# Editing an antibody Fv against an algal cytochrome b5 domain

Target, a cytochrome b5 heme-binding domain-containing protein from core chlorophytes: MSLELTLDQLKAFDGSKPEGTIYISVKGVIYDVTSGSDFYGPGSGYHIFAGKEASRALALMSLKQEDCTGNLEGLTEAQLETLASWEAKFALKYQVVGRLLQVDAEGRAVWDYSSAAC

Starting Fv: VH: QVQLVQSGAEVKKPGASVKVSCKGSGYTSTIDFIHWVRQAPGQRLEWIGEIDPYFGASYYNQKFKGRVTLTVDISASTAYMELSSLRSEDTAVYYCARETYMSDGTITIDVWGQGTLVTVSS VL: DVVMTQSPLSLPVTPGEPASISCRSSQSLLASFGYTALNWYLQKPGQSPQLLIYGASNRFSGVPDRFSGSGSGTDFTLKISRVEAEDVGVYYCMQQLGQPPTFGQGTKVEIK

Binder residues carry H: (heavy chain) or L: (light chain) and are numbered sequentially along each chain; target residues have no prefix. All structures and outcomes were computed, and none was tested experimentally.

The site combined a helix spanning Glu81 to Lys93 with a neighbouring hydrophobic patch of Phe39, Tyr46, Met61 and Leu63. CDR-H1 and CDR-H2 covered the patch, while CDR-H3 and the light chain lay against the helix. Salt bridges joined H:Glu50 to Lys93, H:Glu99 to Lys89 and H:Lys65 to Asp38. Each variant was made from and compared with the template, the best design so far.

## Variant 1: H:Ser58Thr, L:Tyr35Lys, L:Gln99Leu, L:Pro101Trp

Together, these edits were predicted to destabilize the complex. In the template, L:Tyr35 rested on Leu92, H:Ser58 grazed Asp38 and Phe39, and L:Gln99 grazed Lys93. L:Pro101 in CDR-L3 had no consistent target contact. The variant could not be placed reliably, leaving the cause unclear.

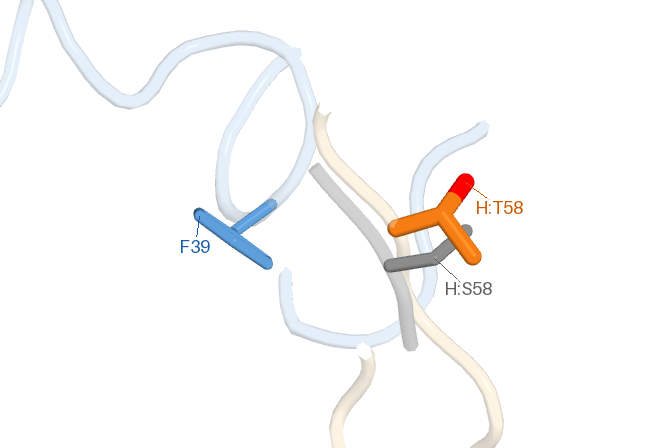
H:Ser58Thr beside Phe39, with the old side chain gray, the new one orange and the target blue. In every panel, a dashed line is a polar contact in that particular model; the text counts only contacts that most of the models share.

## Variant 2: H:Tyr59Val, H:Tyr101Asp

Replacing both tyrosines was predicted to destabilize the complex. H:Tyr59 in CDR-H2 had covered Asp38 and Phe39, and H:Tyr101 in CDR-H3 had lain along Glu81, Ala84, Ser85 and Ala88. No dependable pose emerged. Lost aromatic surface, or a carboxylate near Glu81, may have contributed.

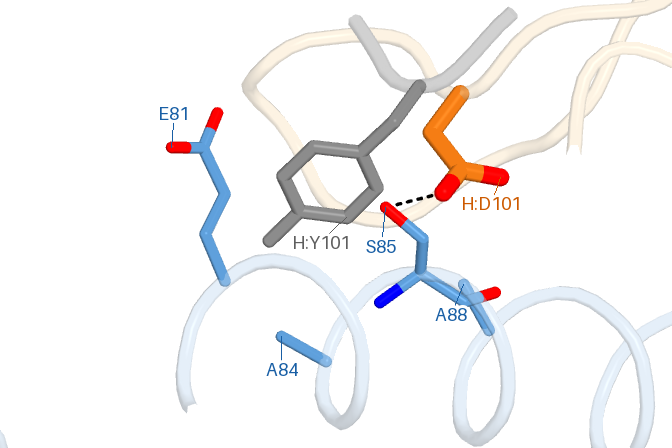
H:Tyr101Asp with target residues Glu81, Ala84, Ser85 and Ala88.

## Variant 3: H:Glu50Trp, H:Asp52Met, H:Ile107Glu, L:Ser32Ile

This set was predicted to destabilize the complex greatly. It removed the H:Glu50 salt bridge to Lys93 and the H:Asp52 hydrogen bond to Tyr46, and put a charge where H:Ile107 had met Ala88, Lys89 and Leu92. L:Ser32 had only brushed the target. The new pose was uncertain, and no single edit could be blamed.

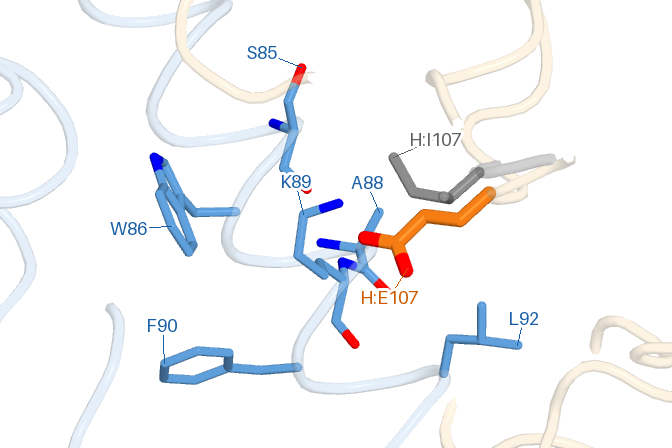
H:Ile107Glu overlaid on the template's pose, near Ala88, Lys89 and Leu92.

## Variant 4: H:Tyr54Asn, H:Ser58Thr, L:Ala31Asp, L:Leu97Val

A large destabilization was predicted for this combination. H:Tyr54 in CDR-H2 had leaned on Met61, whereas the other positions made only glancing contact. Aromatic rings pair well with methionine, so losing one may have mattered, but there was no trustworthy pose to check.

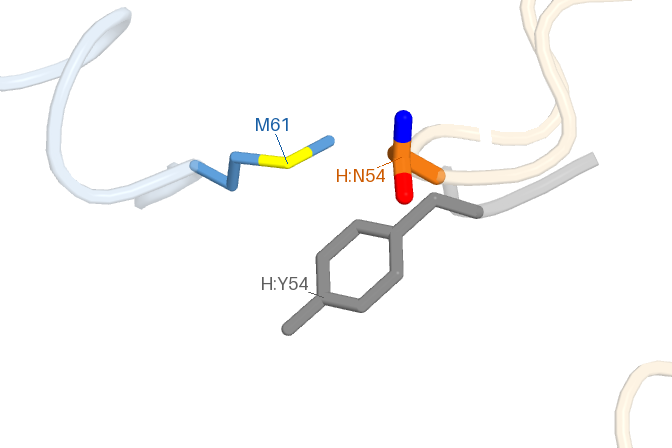
H:Tyr54Asn overlaid on the template's pose, beside Met61.

## Variant 5: H:Glu99Gln, L:Gln96Arg

This pair was predicted to destabilize the complex severely. H:Glu99 had paired with Lys89, and L:Gln96 had touched Leu92. Although the new geometry was unresolved, removing an acid and adding a base probably suited a helix bearing Lys89 and Lys93 poorly.

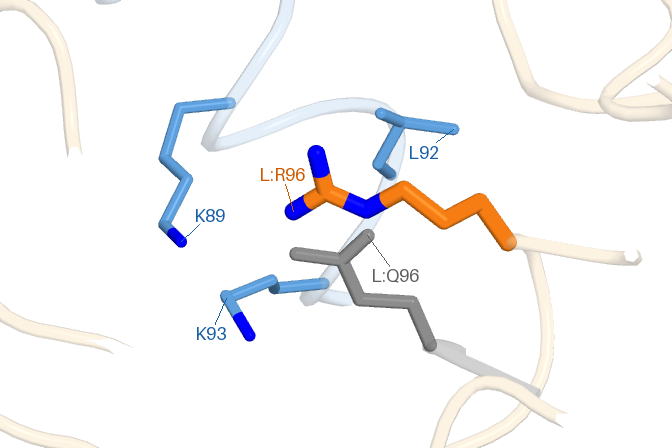
L:Gln96Arg with target residues Lys89, Leu92 and Lys93.

## Variant 6: L:Gln96Leu

L:Gln96Leu left predicted stability about unchanged. Leucine at this CDR-L3 position sat against Leu92 as glutamine had, suggesting that the contact did not need the amide. The starting design remained the template.

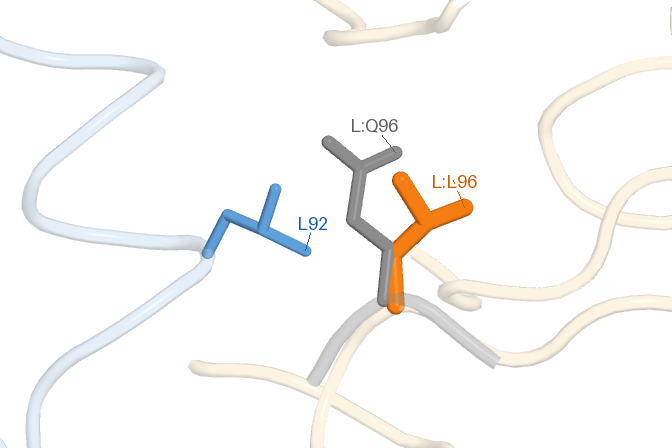
L:Gln96Leu beside the target's Leu92.

## Variant 7: H:Ser58Thr, L:Tyr35Lys

These edits were predicted to stabilize the complex, and both entered the template. H:Thr58 grazed Asp38 and Phe39 as serine had, while L:Lys35 in CDR-L1 gave up the tyrosine's contact with Leu92. Elsewhere, H:Tyr59 gained a hydrogen bond to the Ser35 backbone and contact with Gly36, and Leu92 met L:Ala31 instead of H:Ile107.

The benefit may therefore have been indirect. Variant 1 also contained this pair, which implicated L:Gln99Leu, L:Pro101Trp or both in that earlier loss.

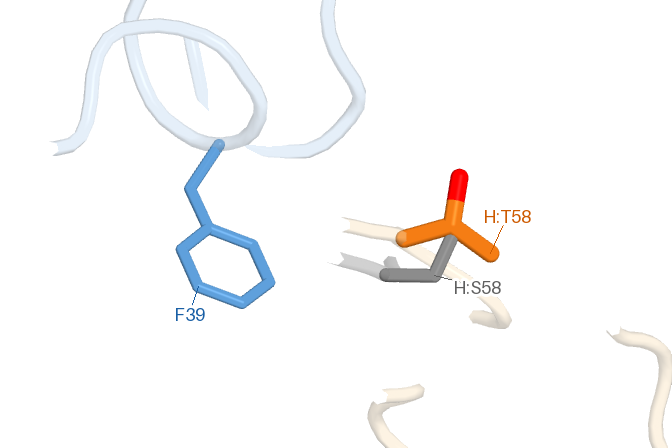
H:Ser58Thr beside the target's Phe39.

## Variant 8: L:Leu97His

L:Leu97His was predicted to stabilize the complex and was carried forward. Leucine in CDR-L3 had only skimmed Leu92 and Lys93; histidine hydrogen-bonded to the Leu92 backbone, and H:Ile107 regained its contact with Leu92. Backbone carbonyls near a helix's end often lack partners, which may explain why a donor helped.

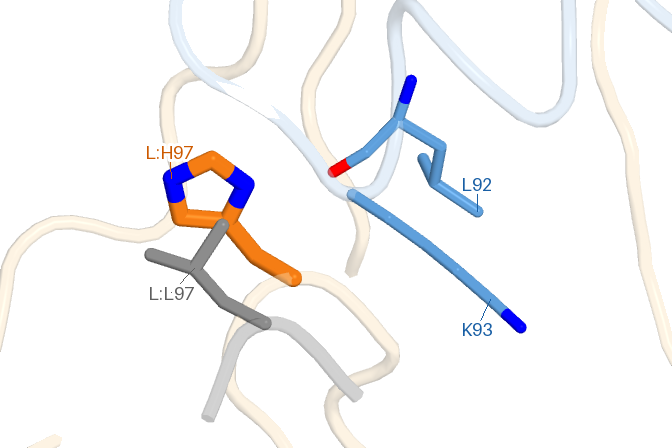
L:Leu97His with target residues Leu92 and Lys93.

## Variant 9: H:Phe33Met, H:Tyr54Phe, L:Ser32Thr, L:His97Glu

The prediction for these edits was a strongly destabilized complex. In the template, H:Phe33 sat among Phe39, Trp86 and Lys89, H:Tyr54 met Met61, and L:Ser32 shared a backbone hydrogen bond with Ala91. Charged glutamate cannot replace L:His97 as a donor to Leu92, one possible cause, but the variant had no reliable pose.

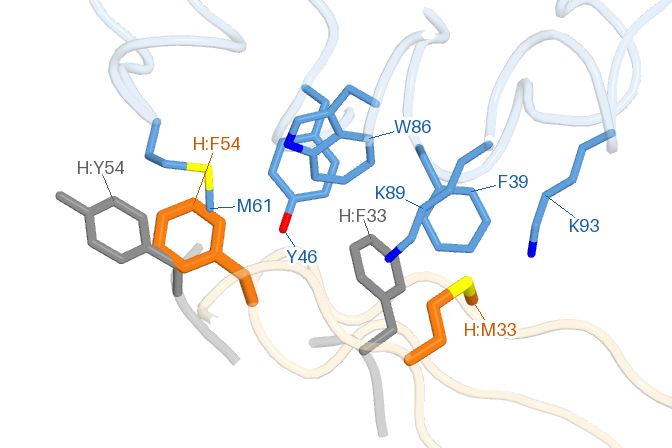
H:Phe33Met and H:Tyr54Phe near Phe39, Met61, Trp86 and Lys89.

## Variant 10: H:Tyr54Asn, L:Ala31Ser

The two edits were predicted to destabilize the complex. H:Asn54 still reached Met61, but L:Ser31 lost alanine's contact with Leu92. Its neighbour L:Ser32 let go of Ala91 and hydrogen-bonded to Gln95 instead. Either this CDR-L1 rearrangement or the smaller side chain against Met61 could have been responsible.

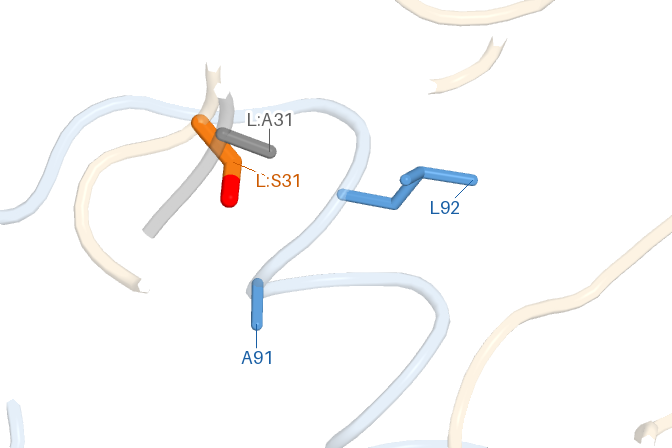
L:Ala31Ser with target residues Ala91 and Leu92.

## Variant 11: H:Phe33Met, H:Tyr101Thr

Exchanging these rings was predicted to destabilize the complex greatly. H:Met33 in CDR-H1 kept Phe39 but lost Trp86 and Lys89. H:Thr101 merely brushed Ser85 and Ala88, where tyrosine had covered both along with Ala84. Thinner packing along the helix was the likely cost.

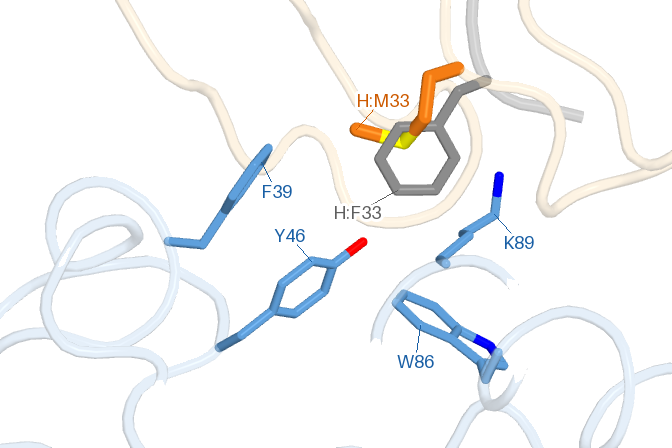
H:Phe33Met among Phe39, Tyr46, Trp86 and Lys89.

## Variant 12: L:Ala31Asp

L:Ala31Asp was predicted to destabilize the complex. Alanine had rested on Leu92, whereas aspartate only grazed Ala91. L:Ala37 also lost Leu92, and L:Ser32 lost its backbone hydrogen bond with Ala91. In this template, the larger, charged residue apparently eased CDR-L1 off the helix, and new loop contacts with Val96 and Tyr31 did not compensate.

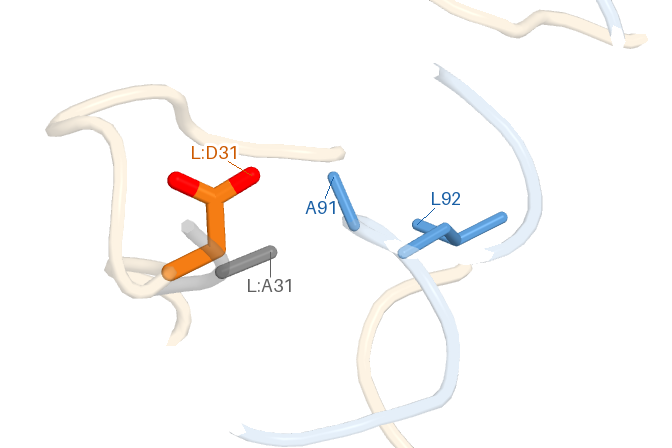
L:Ala31Asp with target residues Ala91 and Leu92.

## Variant 13: H:Ile31His, H:Phe33Met

This pair was predicted to leave stability much the same and was not kept. H:His31 retained isoleucine's contact with Thr82 and added Met61, while H:Met33 again lost Trp86 and Lys89. That pointed toward H:Tyr101Thr as the costlier edit in variant 11, although histidine may have offset a methionine penalty here.

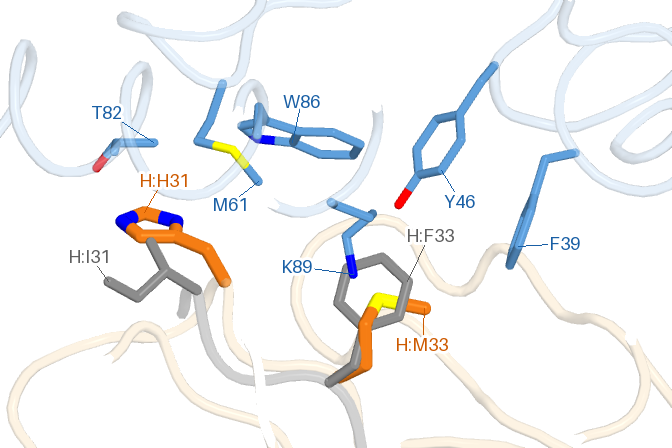
H:Phe33Met and H:Ile31His near Phe39, Met61, Thr82 and Trp86.

## Variant 14: H:Asp52Asn, H:Phe55Tyr, H:Tyr59Ile, H:Gly105Pro

These edits were predicted to destabilize the complex sharply. H:Asp52 had hydrogen-bonded to Tyr46, H:Phe55 had covered Tyr46 and Met61 through Leu63, and H:Tyr59 had engaged Ser35, Gly36, Asp38 and Phe39. H:Gly105 had skimmed Ala88. Without a credible pose, disruption of CDR-H2 could not be distinguished from proline straining CDR-H3.

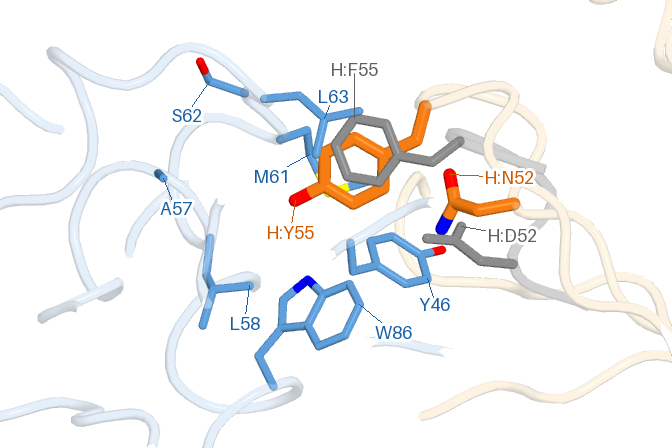
H:Phe55Tyr and H:Asp52Asn near Tyr46, Met61, Ser62 and Leu63.

## Variant 15: H:Thr58Ser, H:Met102Leu, L:Ala31Asp, L:Phe33Tyr

This combination was predicted to stabilize the complex and became the template. L:Phe33 had touched Val29, Ala91 and Val96; L:Tyr33 lay along Glu87, Ala88 and Ala91 and hydrogen-bonded to Glu87. L:Asp31 kept alanine's contact with Leu92 and added Ala91. H:Ser58 still only grazed the target, and H:Leu102, like methionine, made no lasting contact. Elsewhere, H:Tyr101 reached Glu81 and L:Gln99 met Lys93, while H:Tyr59 lost its bond to Ser35.

Since L:Ala31Asp alone had been unfavorable, the tyrosine may have held CDR-L1 in a position that accommodated aspartate, but no variant isolated its effect.

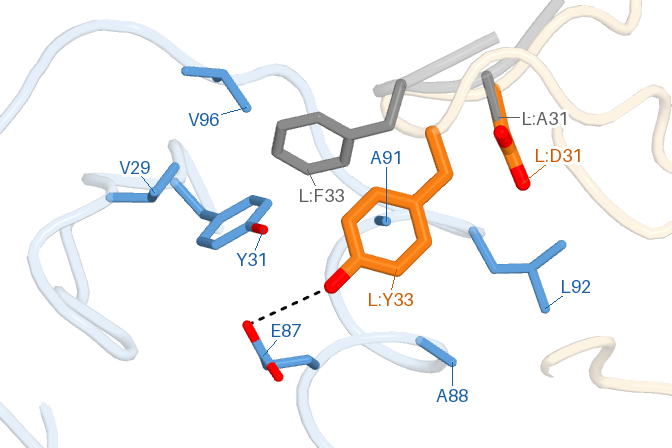
L:Phe33Tyr and L:Ala31Asp near Glu87, Ala88, Ala91 and Leu92.

## The resulting design

Variant 15 was the best design overall: VH: QVQLVQSGAEVKKPGASVKVSCKGSGYTSTIDFIHWVRQAPGQRLEWIGEIDPYFGASYYNQKFKGRVTLTVDISASTAYMELSSLRSEDTAVYYCARETYLSDGTITIDVWGQGTLVTVSS VL: DVVMTQSPLSLPVTPGEPASISCRSSQSLLDSYGKTALNWYLQKPGQSPQLLIYGASNRFSGVPDRFSGSGSGTDFTLKISRVEAEDVGVYYCMQQHGQPPTFGQGTKVEIK

It carried H:Met102Leu, L:Ala31Asp, L:Phe33Tyr, L:Tyr35Lys and L:Leu97His, with H:Ser58 restored. Its complex was predicted to be far more stable than the starting one, with moderate confidence in the modelled interface.

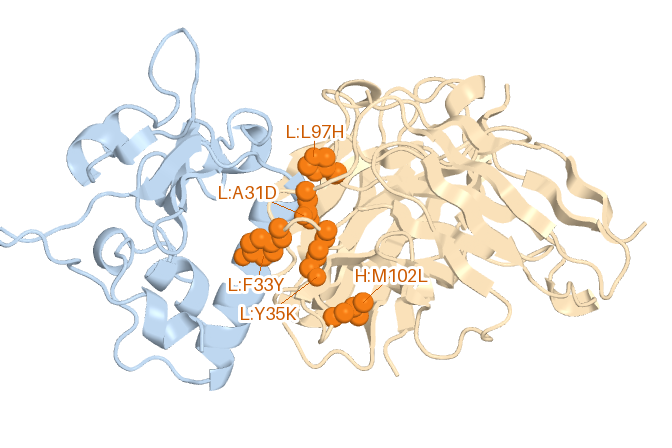
The whole final complex, with the target pale blue, the binder pale orange and side chains that differ from the start as orange spheres.

## What this target wants from a binder

The predictions favored keeping the heavy chain's aromatic surface: H:Tyr54 and H:Phe55 around Met61, H:Phe33 and H:Tyr59 around Phe39, and H:Tyr101 along the helix, supported by aliphatic H:Ile107. The best designs also retained acidic H:Glu50 and H:Glu99 opposite Lys93 and Lys89, H:Asp52 at Tyr46, and H:Lys65 at Asp38. None of these was edited alone, so their individual importance remained an inference.

In the light chain, the predictions favored hydrogen-bond donors facing the helix, most clearly L:His97 at the Leu92 backbone and possibly L:Tyr33 at Glu87. Either glutamine or leucine served at the position of L:Gln96.

They disfavored combinations that stripped rings from H:Tyr54, H:Tyr59 or H:Tyr101, or made the binder more positive near the target's lysines. Polar replacements for L:Ala31 fared poorly when CDR-L1 lost its hold on Ala91 and Leu92; aspartate was accepted only in a combination that preserved that hold.